# Substitutions in a minibinder against RelE

The target is the bacterial addiction module toxin RelE.

Target sequence: MTREFIRTNEFEKRCKSLGLSEDNIRELESFLCLYPEAGDLIQGTGGLRKLRWSLPDTGKSGGIRVVYVDFAFYEKIYFISAYSKSEKVNLSKEACNQIKKYIKLLNDEIRKK

Starting binder: DDDDDRRRRREYIILALYVIVLIIFPDDLENEELFKEFLKALKEAGISVEDFLRYLRDYGITDEEIEKLIKLFEKNGFDDFERDFFRR

Predicted starting complex, target first:
């Protein structure tokens, strides 16, 4: 199974801030090529996933959270953002419904050629 | 032609991705910097905020949801969206 990974500017900035090297990100991408559904679906978002990812060189139990969308039919994964375990991200039902519409919009635009 | 259409769609995809991030982190992150990057993306694409909001409306995003998005933009220092977009 292959995937094309699209790293948003936000994802790249968050990864830098979190201290992730290019090798760390490549390991994450390799893992998601094998297990694209490893991240938990965020209920009500229509496809947003949150993956808990451990940093192998830190020895920390904290790790990071990676937010992504897997458009499996198109073999594309969009990295949306990343954040540390200590950051609280709480999505209201209204926010989830809005995100769902934008994910559907992304899917429809990716489908168009 | 087809190349221009593909480029325009990629630009709207990029813009929609910024909106998703703003919805995820509405209050407590570097929203000013993220919002500046969103405005830069609009400028580089040659797309006005009004054109982007019209695109969303044509896609089916409701006026109520667009109003919430406009309020998010205004909270991050961009005034006059609501006045311009809904004046007519």
């Amino acid at each position: 199974m292959t995937r094309e990974f699209i790293r948003t500017n936000e994802f790249e900035k968050r990864c830098k801030s979190l201290g992730l090297s290019e090798d760390n990100i490549r390991e994450l991408e390799s893992f998601l090529c094998l297990y694209p559904e490893a991240g938990d679906l965020i209920q009500g978002t229509g496809g947003l996933r949150k993956l808990r990812w451990s940093l192998p060189d830190t020895g920390k139990s904290g790790g990071i959270r990676v937010v992504y969308v897997d458009f499996a039919f198109y073999e594309k994964i969009y990295f949306i953002s990343a954040y540390s375990k200590s950051e609280k991200v709480n999505l209201s039902k209204e926010a989830c419904n809005q995100i769902k519409k934008y994910i559907k919009l992304l899917n429809d635009e990716i489908r168009k050629k | 032609d087809d190349d221009d259409d593909r480029r325009r769609r990629r630009e709207y995809i990029i813009l929609a991705l910024y909106v998703i991030v703003l919805i995820i982190f509405p209050d407590d992150l570097e929203n000013e910097e993220l919002f500046k990057e969103f405005l830069k993306a609009l400028k580089e694409a040659g797309i006005s905020v009004e054109d982007f909001l019209r695109y969303l409306r044509d896609y089916g995003i409701t006026d109520e949801e667009i109003e919430k998005l406009i309020k998010l933009f205004e909270k991050n220092g961009f005034d006059d969206f609501e006045r311009d977009f809904f004046r007519r």

All structures and binding effects described here are computed predictions, and none has been tested by experiment.

## Trial 1: I24F, F25S and E65N

Together, I24F, F25S and E65N greatly reduce predicted binding, so the starting design remains the current lead. There, binder I24 at the end of helix 1 and F25 in the following loop rest on RelE L91 and V89, while binder E65 in helix 4 forms a salt bridge with RelE K101. The variant cannot be placed reliably, and the altered hydrophobic shapes or the lost charge could each be responsible.

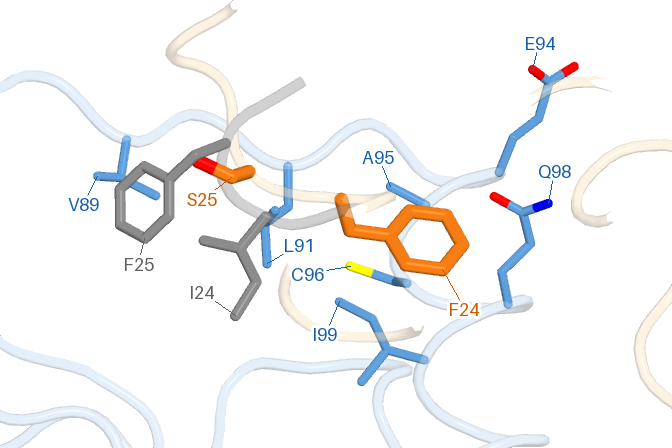
I24F and F25S overlaid on the earlier pose near RelE V89 and L91, with old side chains gray, new ones orange and target residues blue. Throughout, dashed lines are the polar contacts of just the one model drawn; some don't hold up in repeat predictions, and the text doesn't count them.

## Trial 2: Y59W

Predicted binding is sharply reduced by Y59W. The helix 3 tyrosine lies against RelE L105 and D108, and hydrogen-bonds to K104, D108 and the backbone of K104 and L105. With tryptophan, the binder shifts and this position holds no consistent contact. The larger indole probably cannot reproduce the geometry of the phenol.

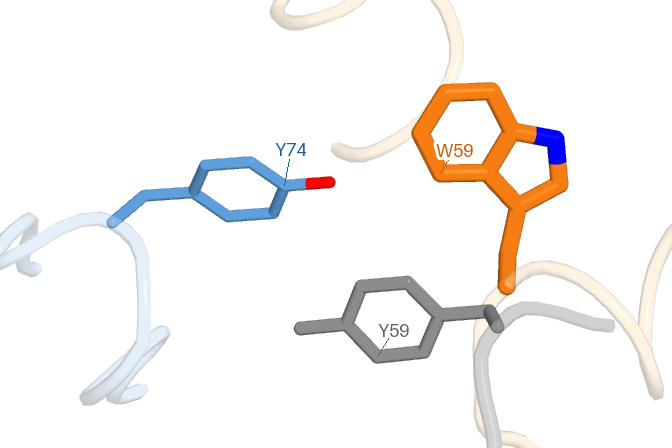
Y59W near RelE Y74, with the old binder overlaid on the new pose.

## Trial 3: R9N, I13L and K68R

Combining R9N, I13L and K68R leaves predicted binding greatly reduced. In the current lead, helix 1 sets R9 against RelE E109, K112 and the K113 backbone, and its I13 meets RelE L106 and E109. Binder K68 in helix 4 pairs with RelE E94. Arginine preserves that positive charge, but the variant's placement is too uncertain to blame or clear any one substitution.

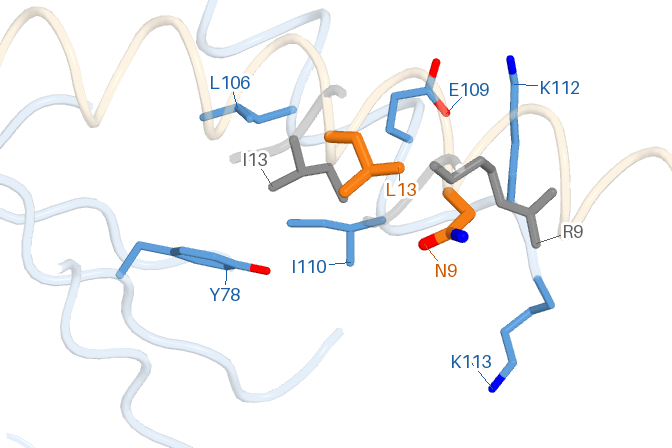
I13L and R9N overlaid on the earlier pose beside RelE L106, E109 and K112.

## Trial 4: R9Y, I20M and F25K

With R9Y, I20M and F25K, predicted binding is again much reduced, and no dependable pose emerges. The binder loses a positive charge beside RelE E109, trades a branched helix 1 side chain for a flexible one at RelE I99 and Y102, and puts a charge where a ring met RelE V89. Any of these could contribute.

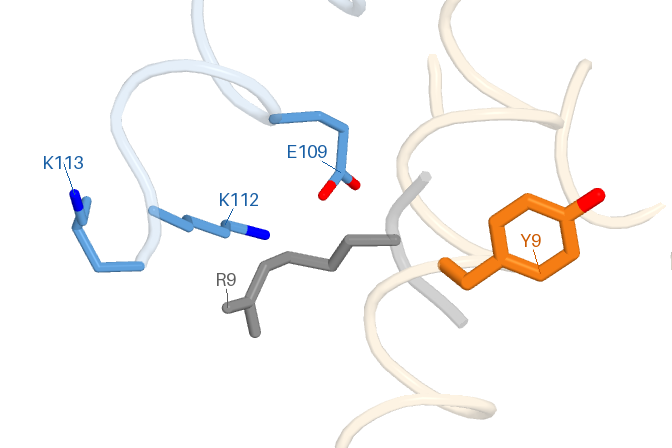
R9Y overlaid on the earlier pose beside RelE E109, K112 and K113.

## Trial 5: E65D

E65D improves predicted binding and gives a new current lead. Aspartate in helix 4 keeps both the packing and the salt bridge with RelE K101. Being one methylene shorter, it may have less flexibility to give up on pairing. The contacts themselves do not explain the gain, since binder R9 loses its hydrogen bond to the RelE K113 backbone and binder I61 eases off RelE K101.

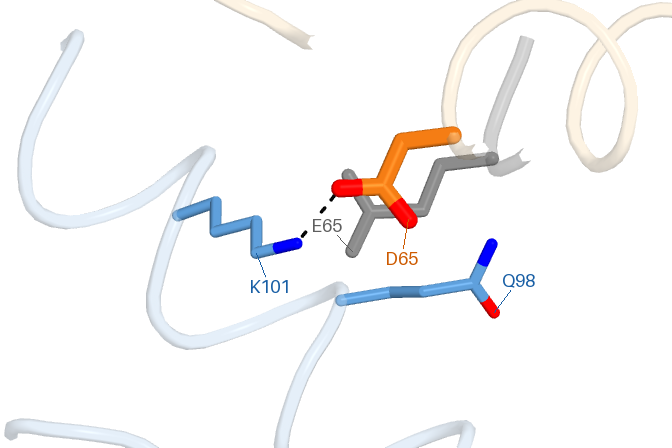
E65D with RelE Q98 and K101.

## Trial 6: R9L

On the E65D background, R9L greatly reduces predicted binding and leaves the binder's position uncertain. The arginine lies along RelE E109 and K112. Leucine is shorter and uncharged, and probably suits this polar surface less well than a long side chain whose positive tip can complement the glutamate.

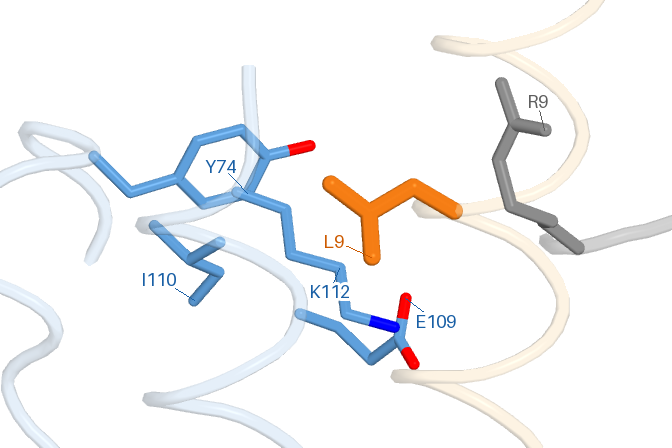
R9L with RelE E109, I110 and K112.

## Trial 7: I24V

A large reduction in predicted binding follows I24V. In the current lead, the isoleucine touches both RelE L48 and L91. Valine keeps the branching but is one carbon smaller, so it may fail to span the two leucines, although there is no reliable pose in which to check this.

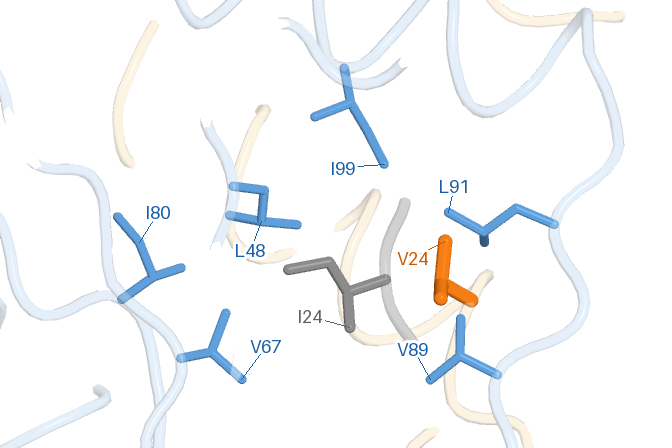
I24V among RelE L48, V89, L91 and I99.

## Trial 8: I61F

Predicted binding is improved by I61F, which joins E65D in the current lead. From the loop after helix 3, isoleucine only grazes RelE K101 and Y102, whereas phenylalanine packs against both. Its reach and flat face plausibly suit the lysine's hydrocarbon stem and the neighboring ring. Elsewhere, binder D65 gains a hydrogen bond to RelE Q98, and binder I24 loses its packing on RelE L91.

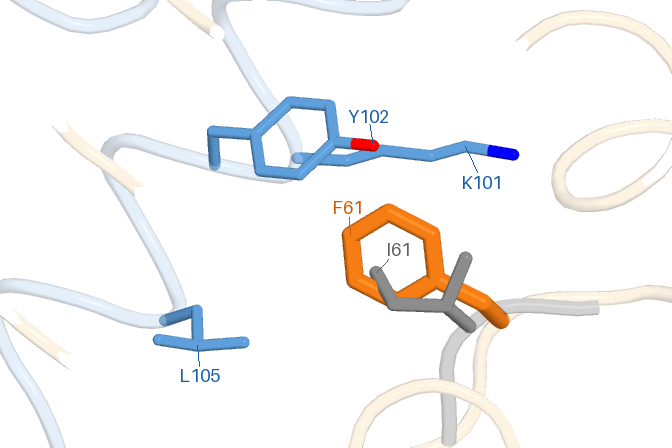
I61F with RelE K101, Y102 and L105.

## Trial 9: D28E

D28E leaves predicted binding essentially unchanged and is not kept. In the loop after helix 1, aspartate forms a salt bridge with RelE R14 while sitting near the like charge of RelE E87. Glutamate loses the bridge and stays near E87, which suggests that this ion pair contributes little overall.

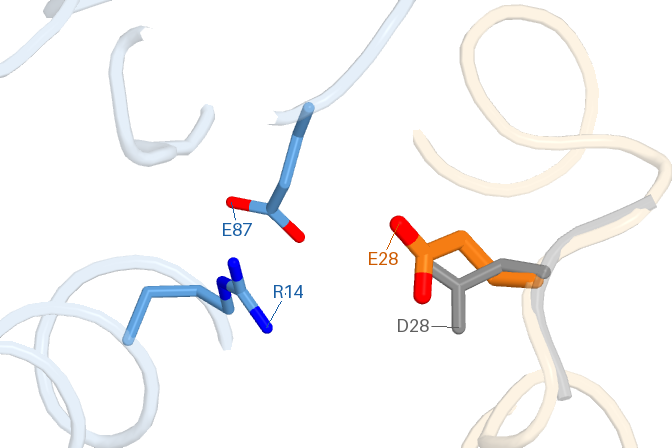
D28E with RelE R14 and E87.

## Trial 10: I13L

On its own, I13L strongly reduces predicted binding. The helix 1 isoleucine fits against RelE Y78, L106 and E109, whereas the leucine variant has no well-defined placement. The two side chains are equal in size and similarly hydrophobic, so the position of the branch probably matters. This substitution may also have contributed in trial 3.

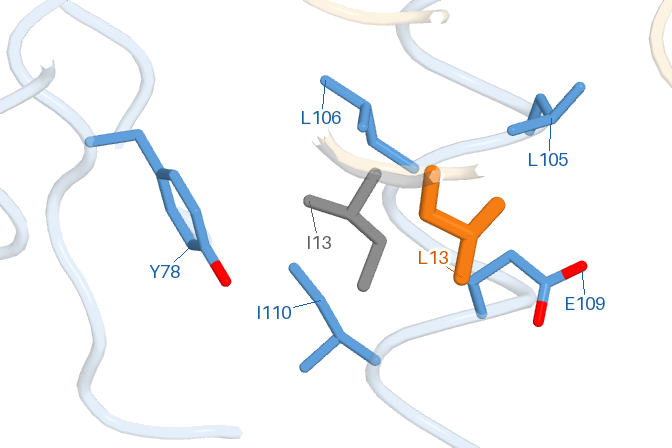
I13L overlaid on the earlier pose beside RelE Y78, L106 and E109.

## Trial 11: I24Y

Predicted binding is greatly reduced with I24Y, and the modeled complex becomes unreliable. The current lead's isoleucine rests on RelE L48, in hydrophobic surroundings that may not accommodate a bulky ring and its hydroxyl. Taken with I24V, this suggests a narrow tolerance for size and shape.

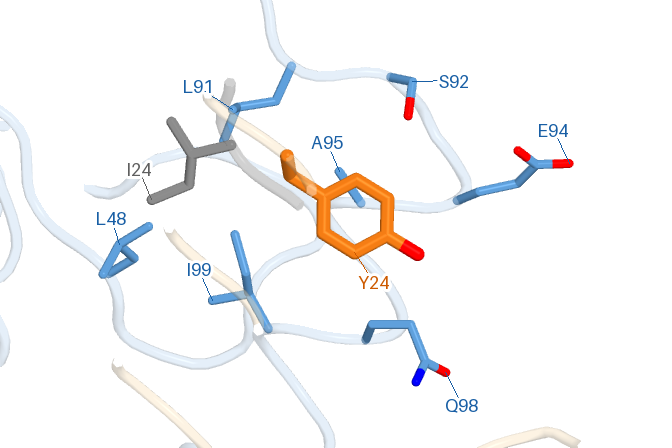
I24Y among RelE L48, L91, A95 and I99.

## Trial 12: I20Y

I20Y also brings a large reduction in predicted binding. Binder I20 sits on the contact face of helix 1, against RelE Y102. A tyrosine here may crowd that ring and keep the helix from seating, but the variant's pose is too uncertain to show it.

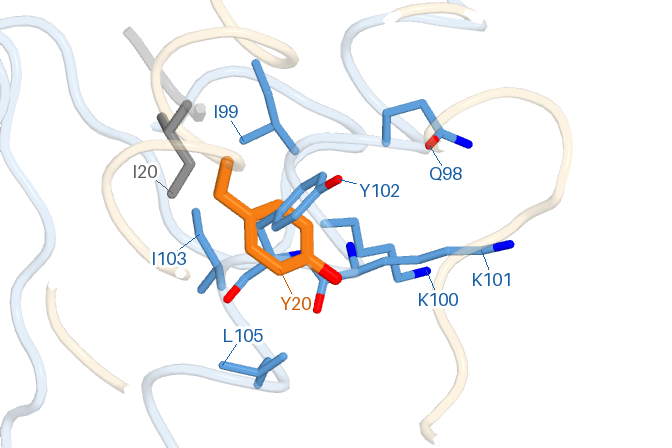
I20Y overlaid on the earlier pose near RelE I99, Y102 and I103.

## Trial 13: Y59F

Y59F severely reduces predicted binding, leaving no trustworthy pose. Phenylalanine retains the ring that lay on RelE L105 and D108, but lacks the hydroxyl for hydrogen bonding around RelE K104, L105 and D108. Alongside Y59W, this points to a need for a precisely placed polar group as well as an aromatic surface.

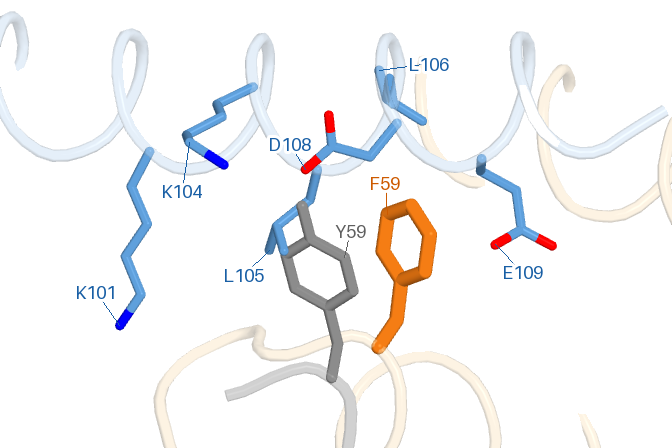
Y59F with RelE K104, L105 and D108.

## Trial 14: Y55R

With Y55R, predicted binding is reduced, though less drastically. The helix 3 tyrosine packs against RelE L105 and E109 and hydrogen-bonds to the latter. Arginine makes a salt bridge with E109 but gives up the packing and brings its charge close to RelE K112. Binder Y59 also loses a hydrogen bond to RelE K104. The new ion pair apparently cannot repay these costs.

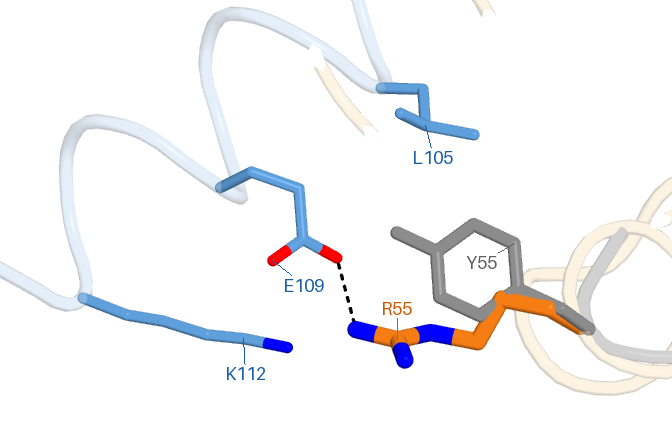
Y55R with RelE L105, E109 and K112.

## Trial 15: A16I, F25H and E37D

A16I, F25H and E37D together improve predicted binding, and all three enter the current lead. In helix 1, alanine scarcely reaches RelE Y102, L105 and L106, while isoleucine packs against them, plausibly filling spare room. In the loop, phenylalanine lay on RelE S81, Y83 and V89. Histidine keeps the Y83 contact, leans on RelE R14 and hydrogen-bonds to R14 and S81, using its ring nitrogens at this partly polar edge.

E37D in helix 2 looks less helpful, exchanging a salt bridge with RelE K13 for proximity to the like-charged RelE E10. Meanwhile, binder I20 and I24 pick up RelE I80 and L91, and binder L17 and V21 release RelE L106 and E10, respectively. The gain cannot be assigned to any single substitution.

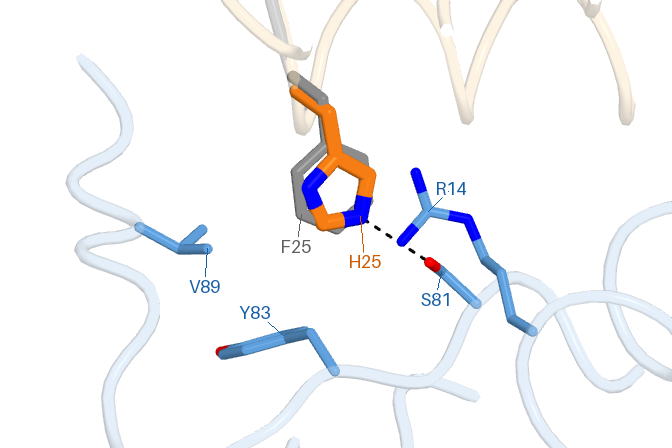
F25H with RelE R14, S81, Y83 and V89.

## Trial 16: L17Y

L17Y greatly reduces predicted binding and is not carried forward. The helix 1 leucine nestles against RelE T8 and Y78. Tyrosine may be too long and rigid for that space, though the variant cannot be positioned well enough to confirm a clash.

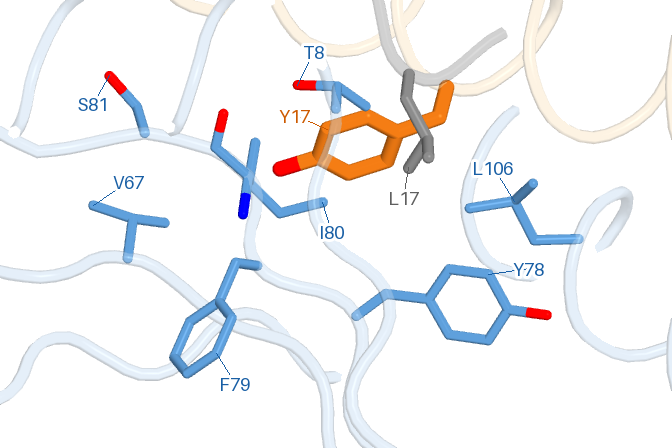
L17Y overlaid on the earlier pose near RelE T8, Y78 and I80.

## The design with A16I, F25H, E37D, I61F and E65D

The best design comes from trial 15. Its predicted binding is greatly improved over the start, and its interface is modeled with confidence.

Final binder: DDDDDRRRRREYIILILYVIVLIIHPDDLENEELFKDFLKALKEAGISVEDFLRYLRDYGFTDEDIEKLIKLFEKNGFDDFERDFFRR

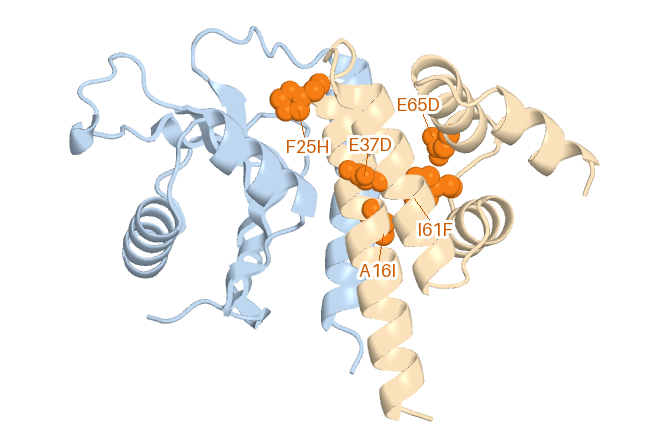
The final complex, with RelE pale blue, the binder pale orange and side chains that differ from the start as orange spheres.

## What RelE wants from a binder

The predictions favor a closely fitted aliphatic face on binder helix 1, where I13, I16, L17, I20 and I24 cover RelE L48, Y78, I80, L91, Y102, L105 and L106. They disfavor tyrosine at binder positions 17, 20 and 24, and even the conservative I13L and I24V. Added bulk appears most useful where a side chain hardly reaches the target, as with I61F and possibly A16I, which was tried only in combination.

Around this core, the models prefer binder tyrosines at 55 and 59, combining packing on RelE L105 with hydrogen bonds to RelE K104, D108 and E109. They also favor binder R9 beside RelE E109 and the short acid D65 against RelE K101. Binder H25 is a plausible partner for RelE R14 and S81, though its own contribution is unresolved. Salt bridges are a less dependable guide: losing the one at binder position 28 changes little in predicted binding, and gaining one at 55 at the expense of aromatic packing reduces it.